# Designing a minibinder for a DUF951 domain-containing protein

The site on this DUF951 domain-containing protein poses a mixed chemical problem. Methionine, tryptophan and aliphatic side chains lie among lysines and arginines, so a binder has to cover nonpolar surface without stranding charged groups away from water. All structures and outcomes here come from a prediction model, and none has been tested experimentally.

Target sequence: MIYNIGDVVQMKKKHPCGSDTWQIWRMGMDFGIKCMGCGRKVMLPRHKFEKSVKKVIRSEKNTNLENR

Starting minibinder, 78 residues: NPPPLSEEEFEREFFYYRRLILRILRENLGQSPARVMRRIRRRYSGVSFEMLEAVVFAIYLENDEFDASYYEAFLALQ

Backbone model:
Amino acid sequence: MIYNIGDVVQMKKKHPCGSDTWQIWRMGMDFGIKCMGCGRKVMLPRHKFEKSVKKVIRSEKNTNLENR
Amino acid sequence: NPPPLSEEEFEREFFYYRRLILRILRENLGQSPARVMRRIRRRYSGVSFEMLEAVVFAIYLENDEFDASYYEAFLALQ
């Protein structure tokens, strides 16, 4: 699985704030992710992060370009 | 009110406490989640609740050994 900084993922487990979506702010051997609901930051080793992801949701980082 | 931790400072502290807390949780499987979490909070009383909560939640995300009752027990200490 290829990930990018800024990607949004849905995790298998929910954060107590009610959100299950997290944005990647750091990549490498360890991933930094930030809860989209409350801004909580956590870090996981890459392989643990990958096991915890339910699906990748990618946010539009810019407004849509014309070709759609 | 001190400045927020840098990314490097956050990473260093996060993995330091994650390592220690995970070990405590594994060594105390079978004990009440509430008892273990009170012990952790007391042992790390000088560490912010936010840091410890982030660590405990990461352990919950990473490991099937610890169901939601562990994390809920930690939140109850807030």
């Amino acid at each position: 699985m290829i990930y990018n900084i800024g990607d949004v993922v849905q995790m298998k487990k929910k954060h107590p704030c009610g959100s299950d979506t997290w944005q990647i702010w750091r990549m490498g051997m360890d991933f930094g992710i930030k809860c989209m609901g409350c801004g909580r930051k956590v870090m996981l080793p890459r392989h643990k992060f990958e096991k915890s992801v339910k699906k990748v949701i990618r946010s539009e980082k810019n407004t849509n370009l014309e070709n759609r | 009110n001190p400045p927020p931790l840098s990314e490097e400072e956050f990473e260093r502290e996060f993995f330091y406490y994650r390592r220690l807390i995970l070990r405590i949780l594994r060594e105390n499987l079978g004990q009440s989640p509430a008892r273990v979490m009170r012990r952790i909070r007391r042992r790390y009383s000088g560490v912010s609740f936010e840091m410890l909560e982030a660590v405990v939640f990461a352990i919950y995300l990473e490991n099937d050994e610890f169901d939601a009752s562990y994390y809920e027990a930690f939140l109850a200490l807030q």

Each design is compared with the reference, meaning the best design so far, and its substitutions carry forward only if it becomes the new reference. Substitutions are always in the binder and come in pairs, so their individual effects remain inferences.

## The binder's first and third helices

Design 1 changes Glu11 to Ile in helix 1 and Ala58 to Arg in helix 3. The model cannot place the starting binder reliably, so neither original residue has known contacts. From what the model says, the pair likely has little effect on binding. The placement stays uncertain, and the reference stands.

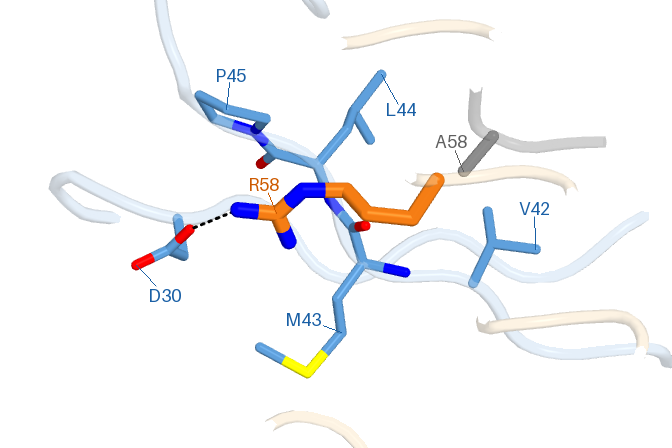
Ala58 to Arg beside target Asp30, Val42, Met43, Leu44 and Pro45, with the old side chain gray, the new one orange and target residues blue. These views use one predicted model apiece and draw its polar contacts as dashes; the text goes by what most predictions agree on, which may be fewer bonds.

Design 2 changes Phe14 to Ile in helix 1 and Glu50 to Arg in helix 3, again with no dependable contacts to start from. The calculation suggests essentially unchanged binding. With neither complex well defined, this says little about what these positions need.

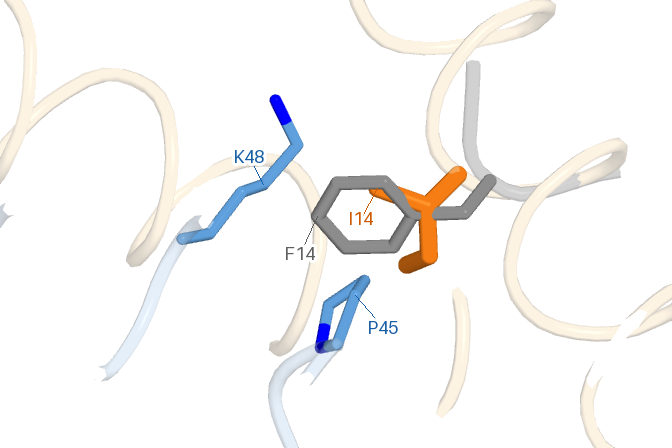
Phe14 to Ile with target Pro45 and Lys48, the old binder superimposed on the new pose.

Design 3 changes Phe10 to Tyr and Leu61 to Lys, on the same two helices and equally without assigned partners. With these substitutions, the binder may well bind less avidly, according to the model. Both make a hydrophobic position more polar, but there is no trustworthy pose to explain the decline.

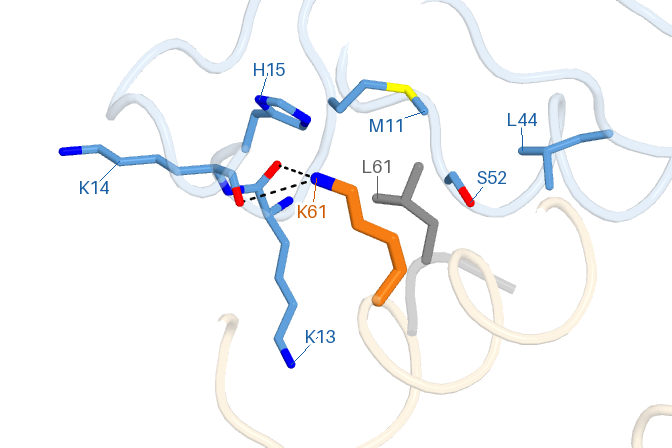
Leu61 to Lys among target Met11, Lys13, Lys14, His15, Leu44 and Ser52.

Design 4 changes Glu7 to Asp in helix 1 and Glu62 to Pro in the loop after helix 3; neither glutamate has an established contact. When these enter the reference, predicted binding is greatly improved, and a defined complex emerges. Asp7 lies against target Trp25 and forms a salt bridge with target Lys41, while Pro62 rests on target Lys48. The shorter acid may position its charge better, and proline may stiffen the helix exit. This becomes the reference.

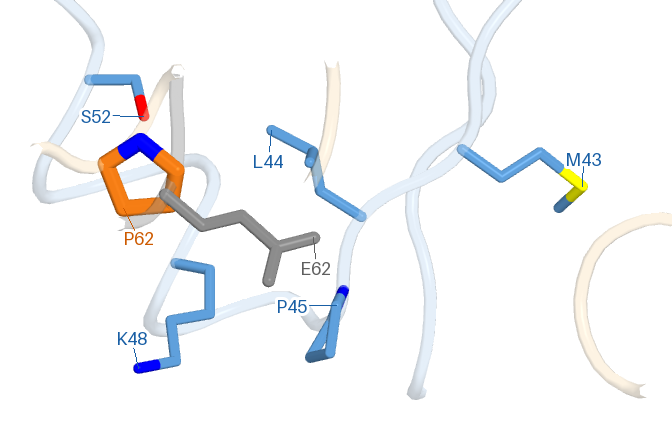
Glu62 to Pro with target Met43, Leu44, Pro45, Lys48 and Ser52.

## The strand around target Met43 and its flanks

Design 5 changes Phe10 to Arg and Leu61 to Arg. In the reference, Phe10 covers target Trp25, Lys41 and Met43, and Leu61 nestles among target Met11, Lys13 and Ser52. If you make these substitutions, predicted binding goes down sharply. The binder no longer docks reliably, plausibly because both replace nonpolar packing with positive charge beside a target lysine. That would also fit the decline in design 3, which carries Lys61.

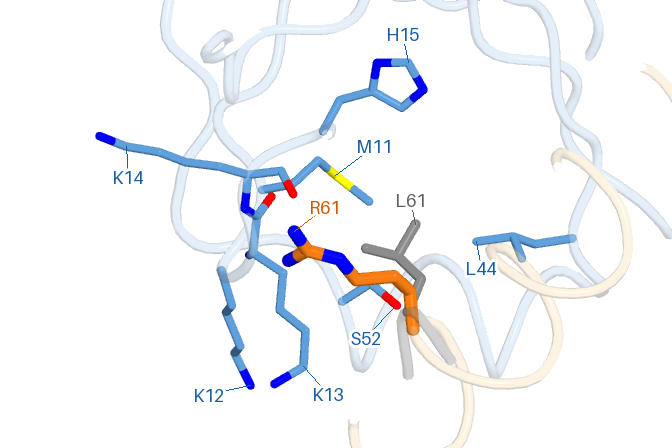
Leu61 to Arg, superimposed on the earlier pose, with target Met11, Lys13, His15, Leu44 and Ser52.

Design 6 changes Phe14 to Leu and Phe15 to Leu. Both rings contact target Met43, with Phe14 also reaching target Val42 and Phe15 target Asp30. Under these substitutions, modelled binding is much worse, and the pose becomes uncertain. Leucine keeps the hydrophobicity, so the size and flat shape of one or both rings probably matter.

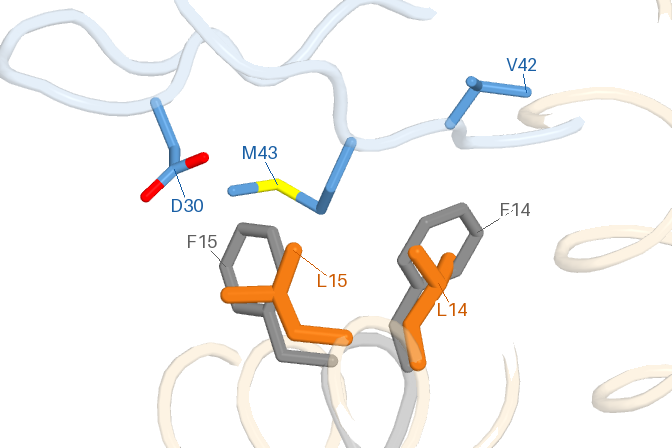
Phe14 to Leu and Phe15 to Leu beside target Asp30, Val42 and Met43.

Design 7 changes Asp7 to Ser and Glu53 to Gln. Asp7 meets target Trp25 and Lys41, while Glu53, in helix 3, pairs with target Arg40. From what the model says, this likely diminishes binding greatly. Ser7 finds no consistent partner, and Gln53 touches and hydrogen-bonds to Arg40 without an opposing charge. Binder Tyr60 and Leu61 gain backbone hydrogen bonds to target Lys13, but Phe10, Glu50 and Phe57 each lose some packing. Giving up the salt bridges is a likely cost on such a basic surface.

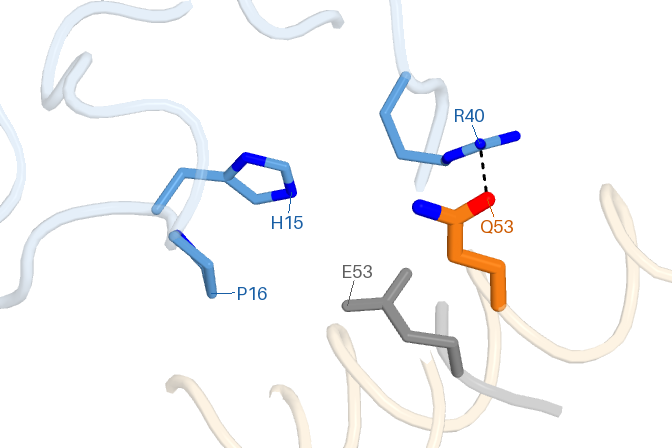
Glu53 to Gln with target His15, Pro16 and Arg40.

Design 8 changes Glu11 to Arg and Arg18 to Tyr, both in helix 1. Glu11 forms a salt bridge with target Arg26 and touches target Met43, while Arg18 lies on target Pro45. The calculation suggests better binding, and this becomes the reference. Arg11 packs against Arg26 and Met43 and pairs with target Asp30, although its charge sits close to that of Arg26. Tyr18 only grazes target Pro45 and Lys48.

Meanwhile, binder Glu8 takes over the salt bridge to Arg26, and binder Phe15 extends onto target Leu44 and Pro45. The gain may come from this wider rearrangement, or from removing a positive charge near Lys48.

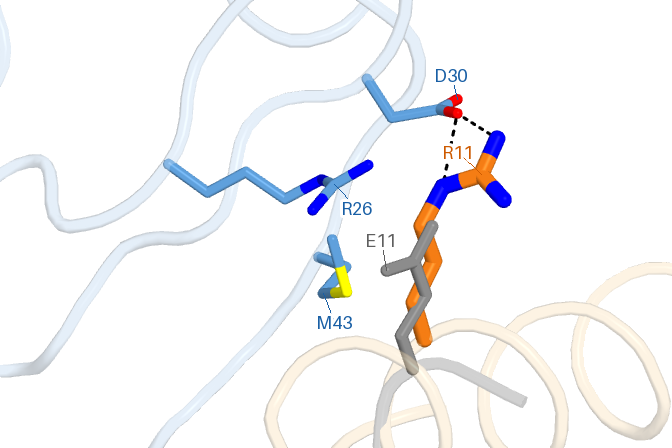
Glu11 to Arg with target Arg26, Asp30 and Met43.

Design 9 changes Phe14 to Thr and Phe74 to Leu. Phe14 lies over target Val42 and Met43; Phe74, in helix 4, has no regular target partner. With this pair, the binder may well bind far less avidly in the prediction. Thr14 keeps Met43 but loses Val42, Leu74 stays off the interface, and binder Arg11 adds packing on target Asp30. The lost ring at 14 is the likelier cause, though position 74 could affect the binder's fold.

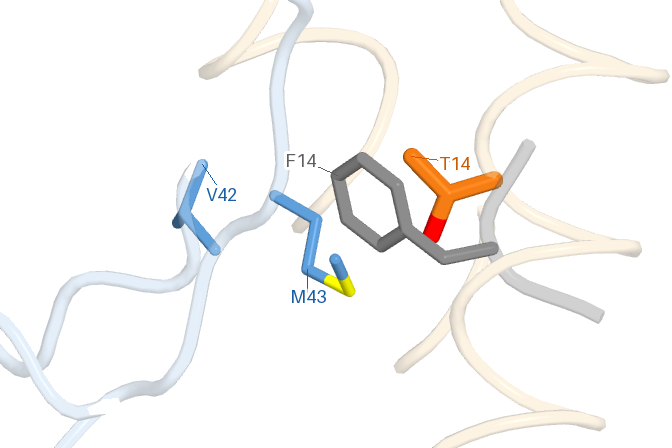
Phe14 to Thr beside target Val42 and Met43.

## The edges at target Arg40 and Trp25

Design 10 changes Tyr18 to Ser and Glu53 to Ile. Tyr18 brushes target Pro45 and Lys48, while Glu53 hydrogen-bonds to target His15 and pairs with target Arg40. When these enter the reference, predicted binding is greatly weakened. Ser18 falls out of contact, and Ile53 touches Arg40 only through packing. Binder Tyr71 gains target His15, but Asp7 and Phe10 leave target Trp25, and Glu8 loses target Arg26. As in design 7, the result is consistent with Arg40 needing an acidic partner at 53.

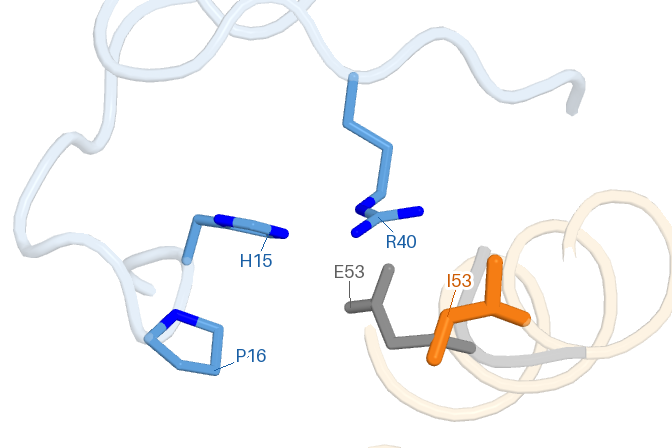
Glu53 to Ile with target His15, Pro16 and Arg40.

Design 11 changes Asp7 to Tyr and Arg11 to Trp. Asp7 contacts target Trp25 and Lys41, and Arg11 spans target Arg26, Asp30 and Met43. If you make these substitutions, computed binding drops steeply. No reliable pose remains. The large rings cannot replace either salt bridge, and may also crowd helix 1 away from the target.

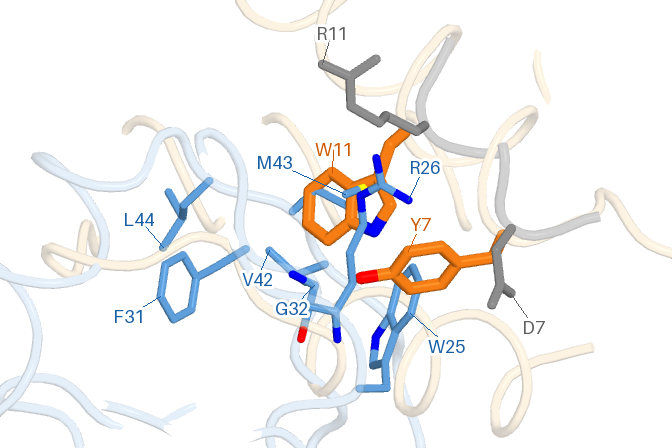
Asp7 to Tyr and Arg11 to Trp, superimposed on the earlier pose, with target Trp25, Arg26, Val42, Met43 and Leu44.

Design 12 returns Asp7 to Glu and changes Tyr60 to Lys. Asp7 has the same Trp25 and Lys41 partners, while Tyr60, in helix 3, lies against target Lys13 and makes a backbone hydrogen bond with it. Under this pair, modelled binding is much worse, and the placement again becomes uncertain. Lys60 may repel Lys13. Glutamate's extra length may also matter, since no design carrying Glu7 has docked confidently.

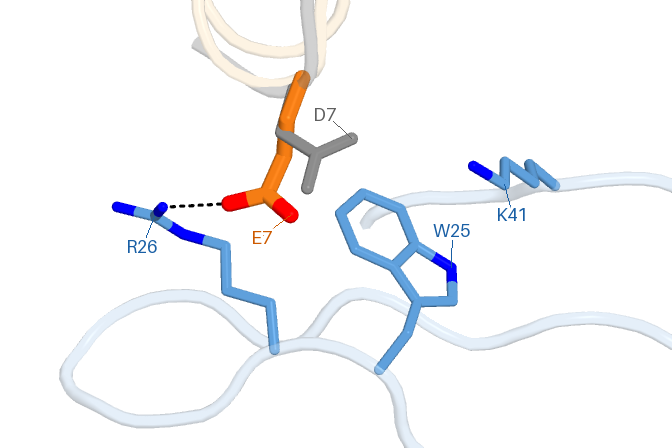
Asp7 to Glu with target Trp25, Arg26 and Lys41.

## The Met43 patch and the Lys13 loop

Design 13 changes Phe14 to Tyr and Phe15 to Tyr. Phe14 covers target Val42 and Met43, and Phe15 spans target Asp30, Met43, Leu44 and Pro45. From what the model says, this likely diminishes binding severely. Tyr14 shifts to Pro45, Tyr15 merely skims Asp30 and Pro45, and both leave Met43. Binder Glu8 and Phe10 also lose target Arg26 and Trp25, respectively. The patch seems to have no room or partner for an added hydroxyl at one or both positions.

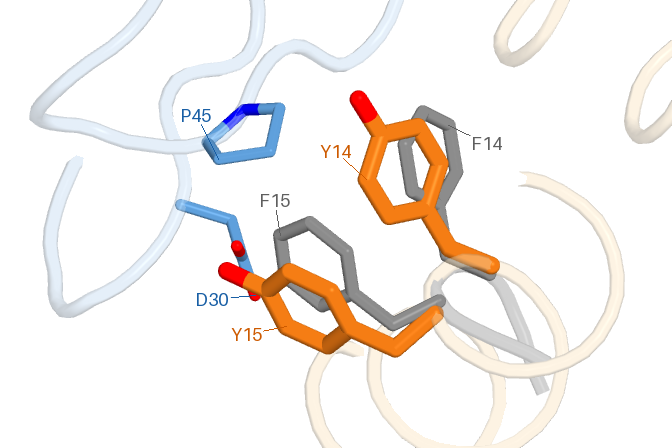
Phe14 to Tyr and Phe15 to Tyr with target Asp30 and Pro45, the old binder superimposed on the new pose.

Design 14 changes Tyr60 to Arg and Leu61 to Phe. Both original residues contact target Lys13, including through backbone hydrogen bonds, and Leu61 also reaches target Met11 and Ser52. The calculation suggests much poorer binding, without a dependable pose. Arg60 could repel Lys13, as Lys60 might, and Phe61 may be too bulky for the space leucine fills.

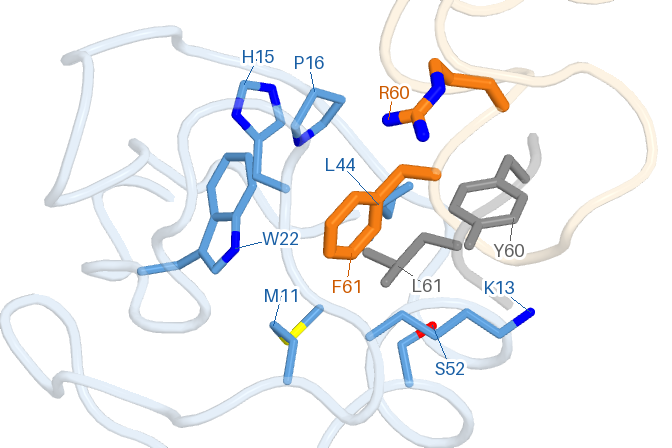
Tyr60 to Arg and Leu61 to Phe with target Met11, Lys13, His15, Trp22, Leu44 and Ser52.

## Helix 3 and the loop beside target Lys48

Design 15 changes Glu53 to Pro and Pro62 to Phe. Glu53 engages target His15 and Arg40, and Pro62 sits against target Leu44 and Lys48. With these substitutions, the binder may well bind far less avidly, by the model's account, and its position is no longer defined. Proline at 53 removes the acid and probably distorts the helix, while phenylalanine at 62 adds bulk and releases a backbone constraint.

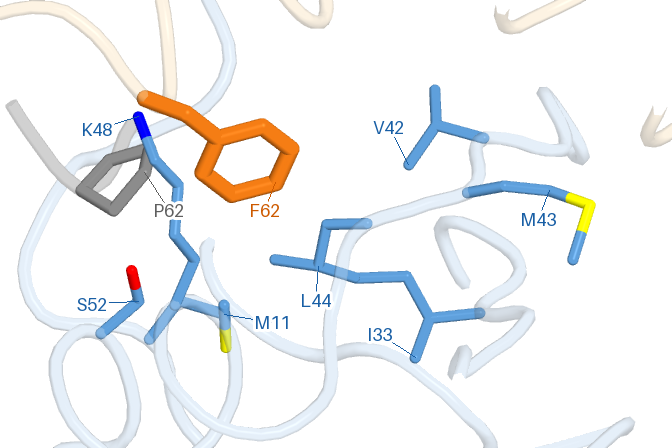
Pro62 to Phe with target Met11, Ile33, Val42, Leu44, Lys48 and Ser52.

Design 16 changes Ser32 to Glu and Asn63 to Gly, both in loops. Ser32 has no persistent target contact; Asn63 makes a backbone hydrogen bond with target Lys13 and a hydrogen bond to target Lys48. When these enter the reference, predicted binding is improved, making this the new reference. Glu32 stays off the interface, Gly63 only brushes Lys13, and binder Asp64 now lies against target Lys51. Direct contacts hardly explain the gain. Glycine may let the loop turn more easily, or Glu32 may help through overall charge.

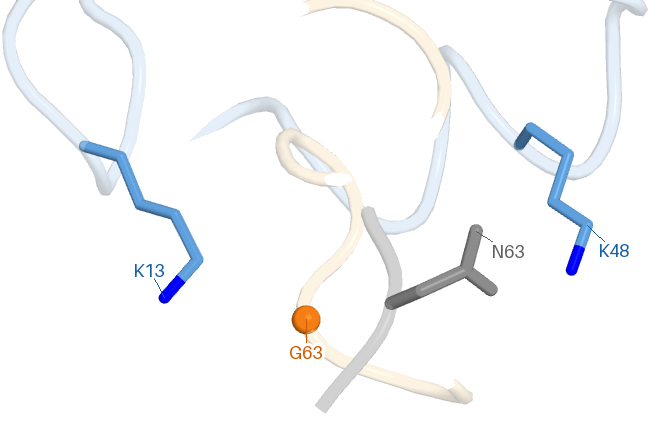
Asn63 to Gly beside target Lys13 and Lys48.

Design 17 changes Glu8 to Gln and Phe57 to Leu. Glu8 pairs with target Arg26, while Phe57, in helix 3, contacts target Lys14, His15 and Trp22. If you make these substitutions, predicted binding goes down, and the reference stands. Gln8 has no lasting partner, and Leu57 keeps His15 and Trp22 but trades Lys14 for target Val42. Binder Tyr71 and Leu75 gain contacts with target His15 and Pro16, respectively, while Glu50 loses target Arg40. The lost charge pairs probably outweigh those additions.

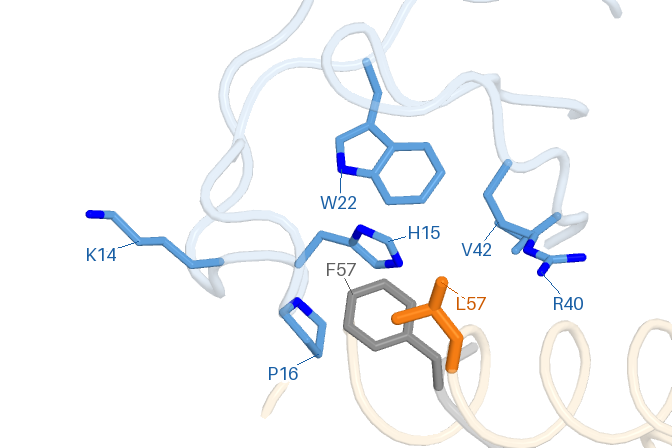
Phe57 to Leu with target Lys14, His15, Pro16, Trp22, Arg40 and Val42.

## The complete interface

Design 16 is the best overall, with a confidently modelled interface and far better predicted binding than the start. It carries Glu7 to Asp, Glu11 to Arg, Arg18 to Tyr, Ser32 to Glu, Glu62 to Pro and Asn63 to Gly.

Final sequence: NPPPLSDEEFRREFFYYYRLILRILRENLGQEPARVMRRIRRRYSGVSFEMLEAVVFAIYLPGDEFDASYYEAFLALQ

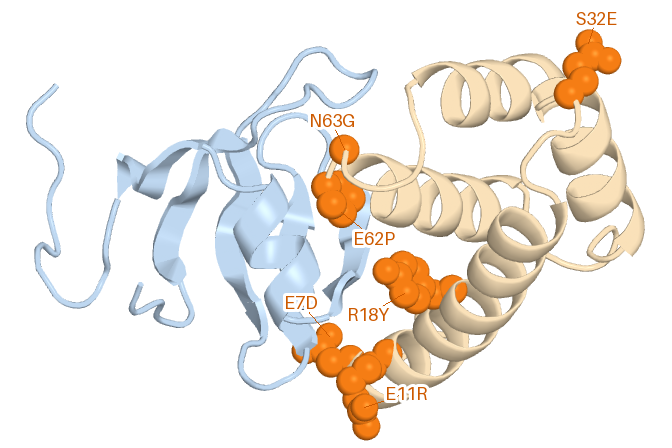
The whole final complex, with the target pale blue, the binder pale orange and side chains that differ from the start as orange spheres.

The predictions favor a closely fitted hydrophobic center. Binder Phe10, Phe14 and Phe15 surround target Met43, Phe57 meets target His15 and Trp22, and Leu61 fits beside target Met11. Tyr18 on target Pro45 and Tyr60 on target Lys13 extend this surface.

Around it, they favor well-placed acids: binder Asp7 for target Lys41, Glu8 for target Arg26, Glu50 and Glu53 for target Arg40, and Asp64 and Glu65 for target Lys48, with Asp64 also reaching target Lys51. Pro62 and Gly63 suit the loop leading to those last acids. Binder Arg11 is an accepted exception to the charge pattern, packing on Met43 despite nearby target Arg26, though its salt bridge to target Asp30 is absent from the final model.

With the caution that no substitution is tested alone, the predictions argue against positive charge at binder positions 10, 60 and 61, smaller or hydroxylated side chains at 14 and 15, bulky rings at 7, 11, 61 and 62, and loss of the acids at 7, 8 and 53.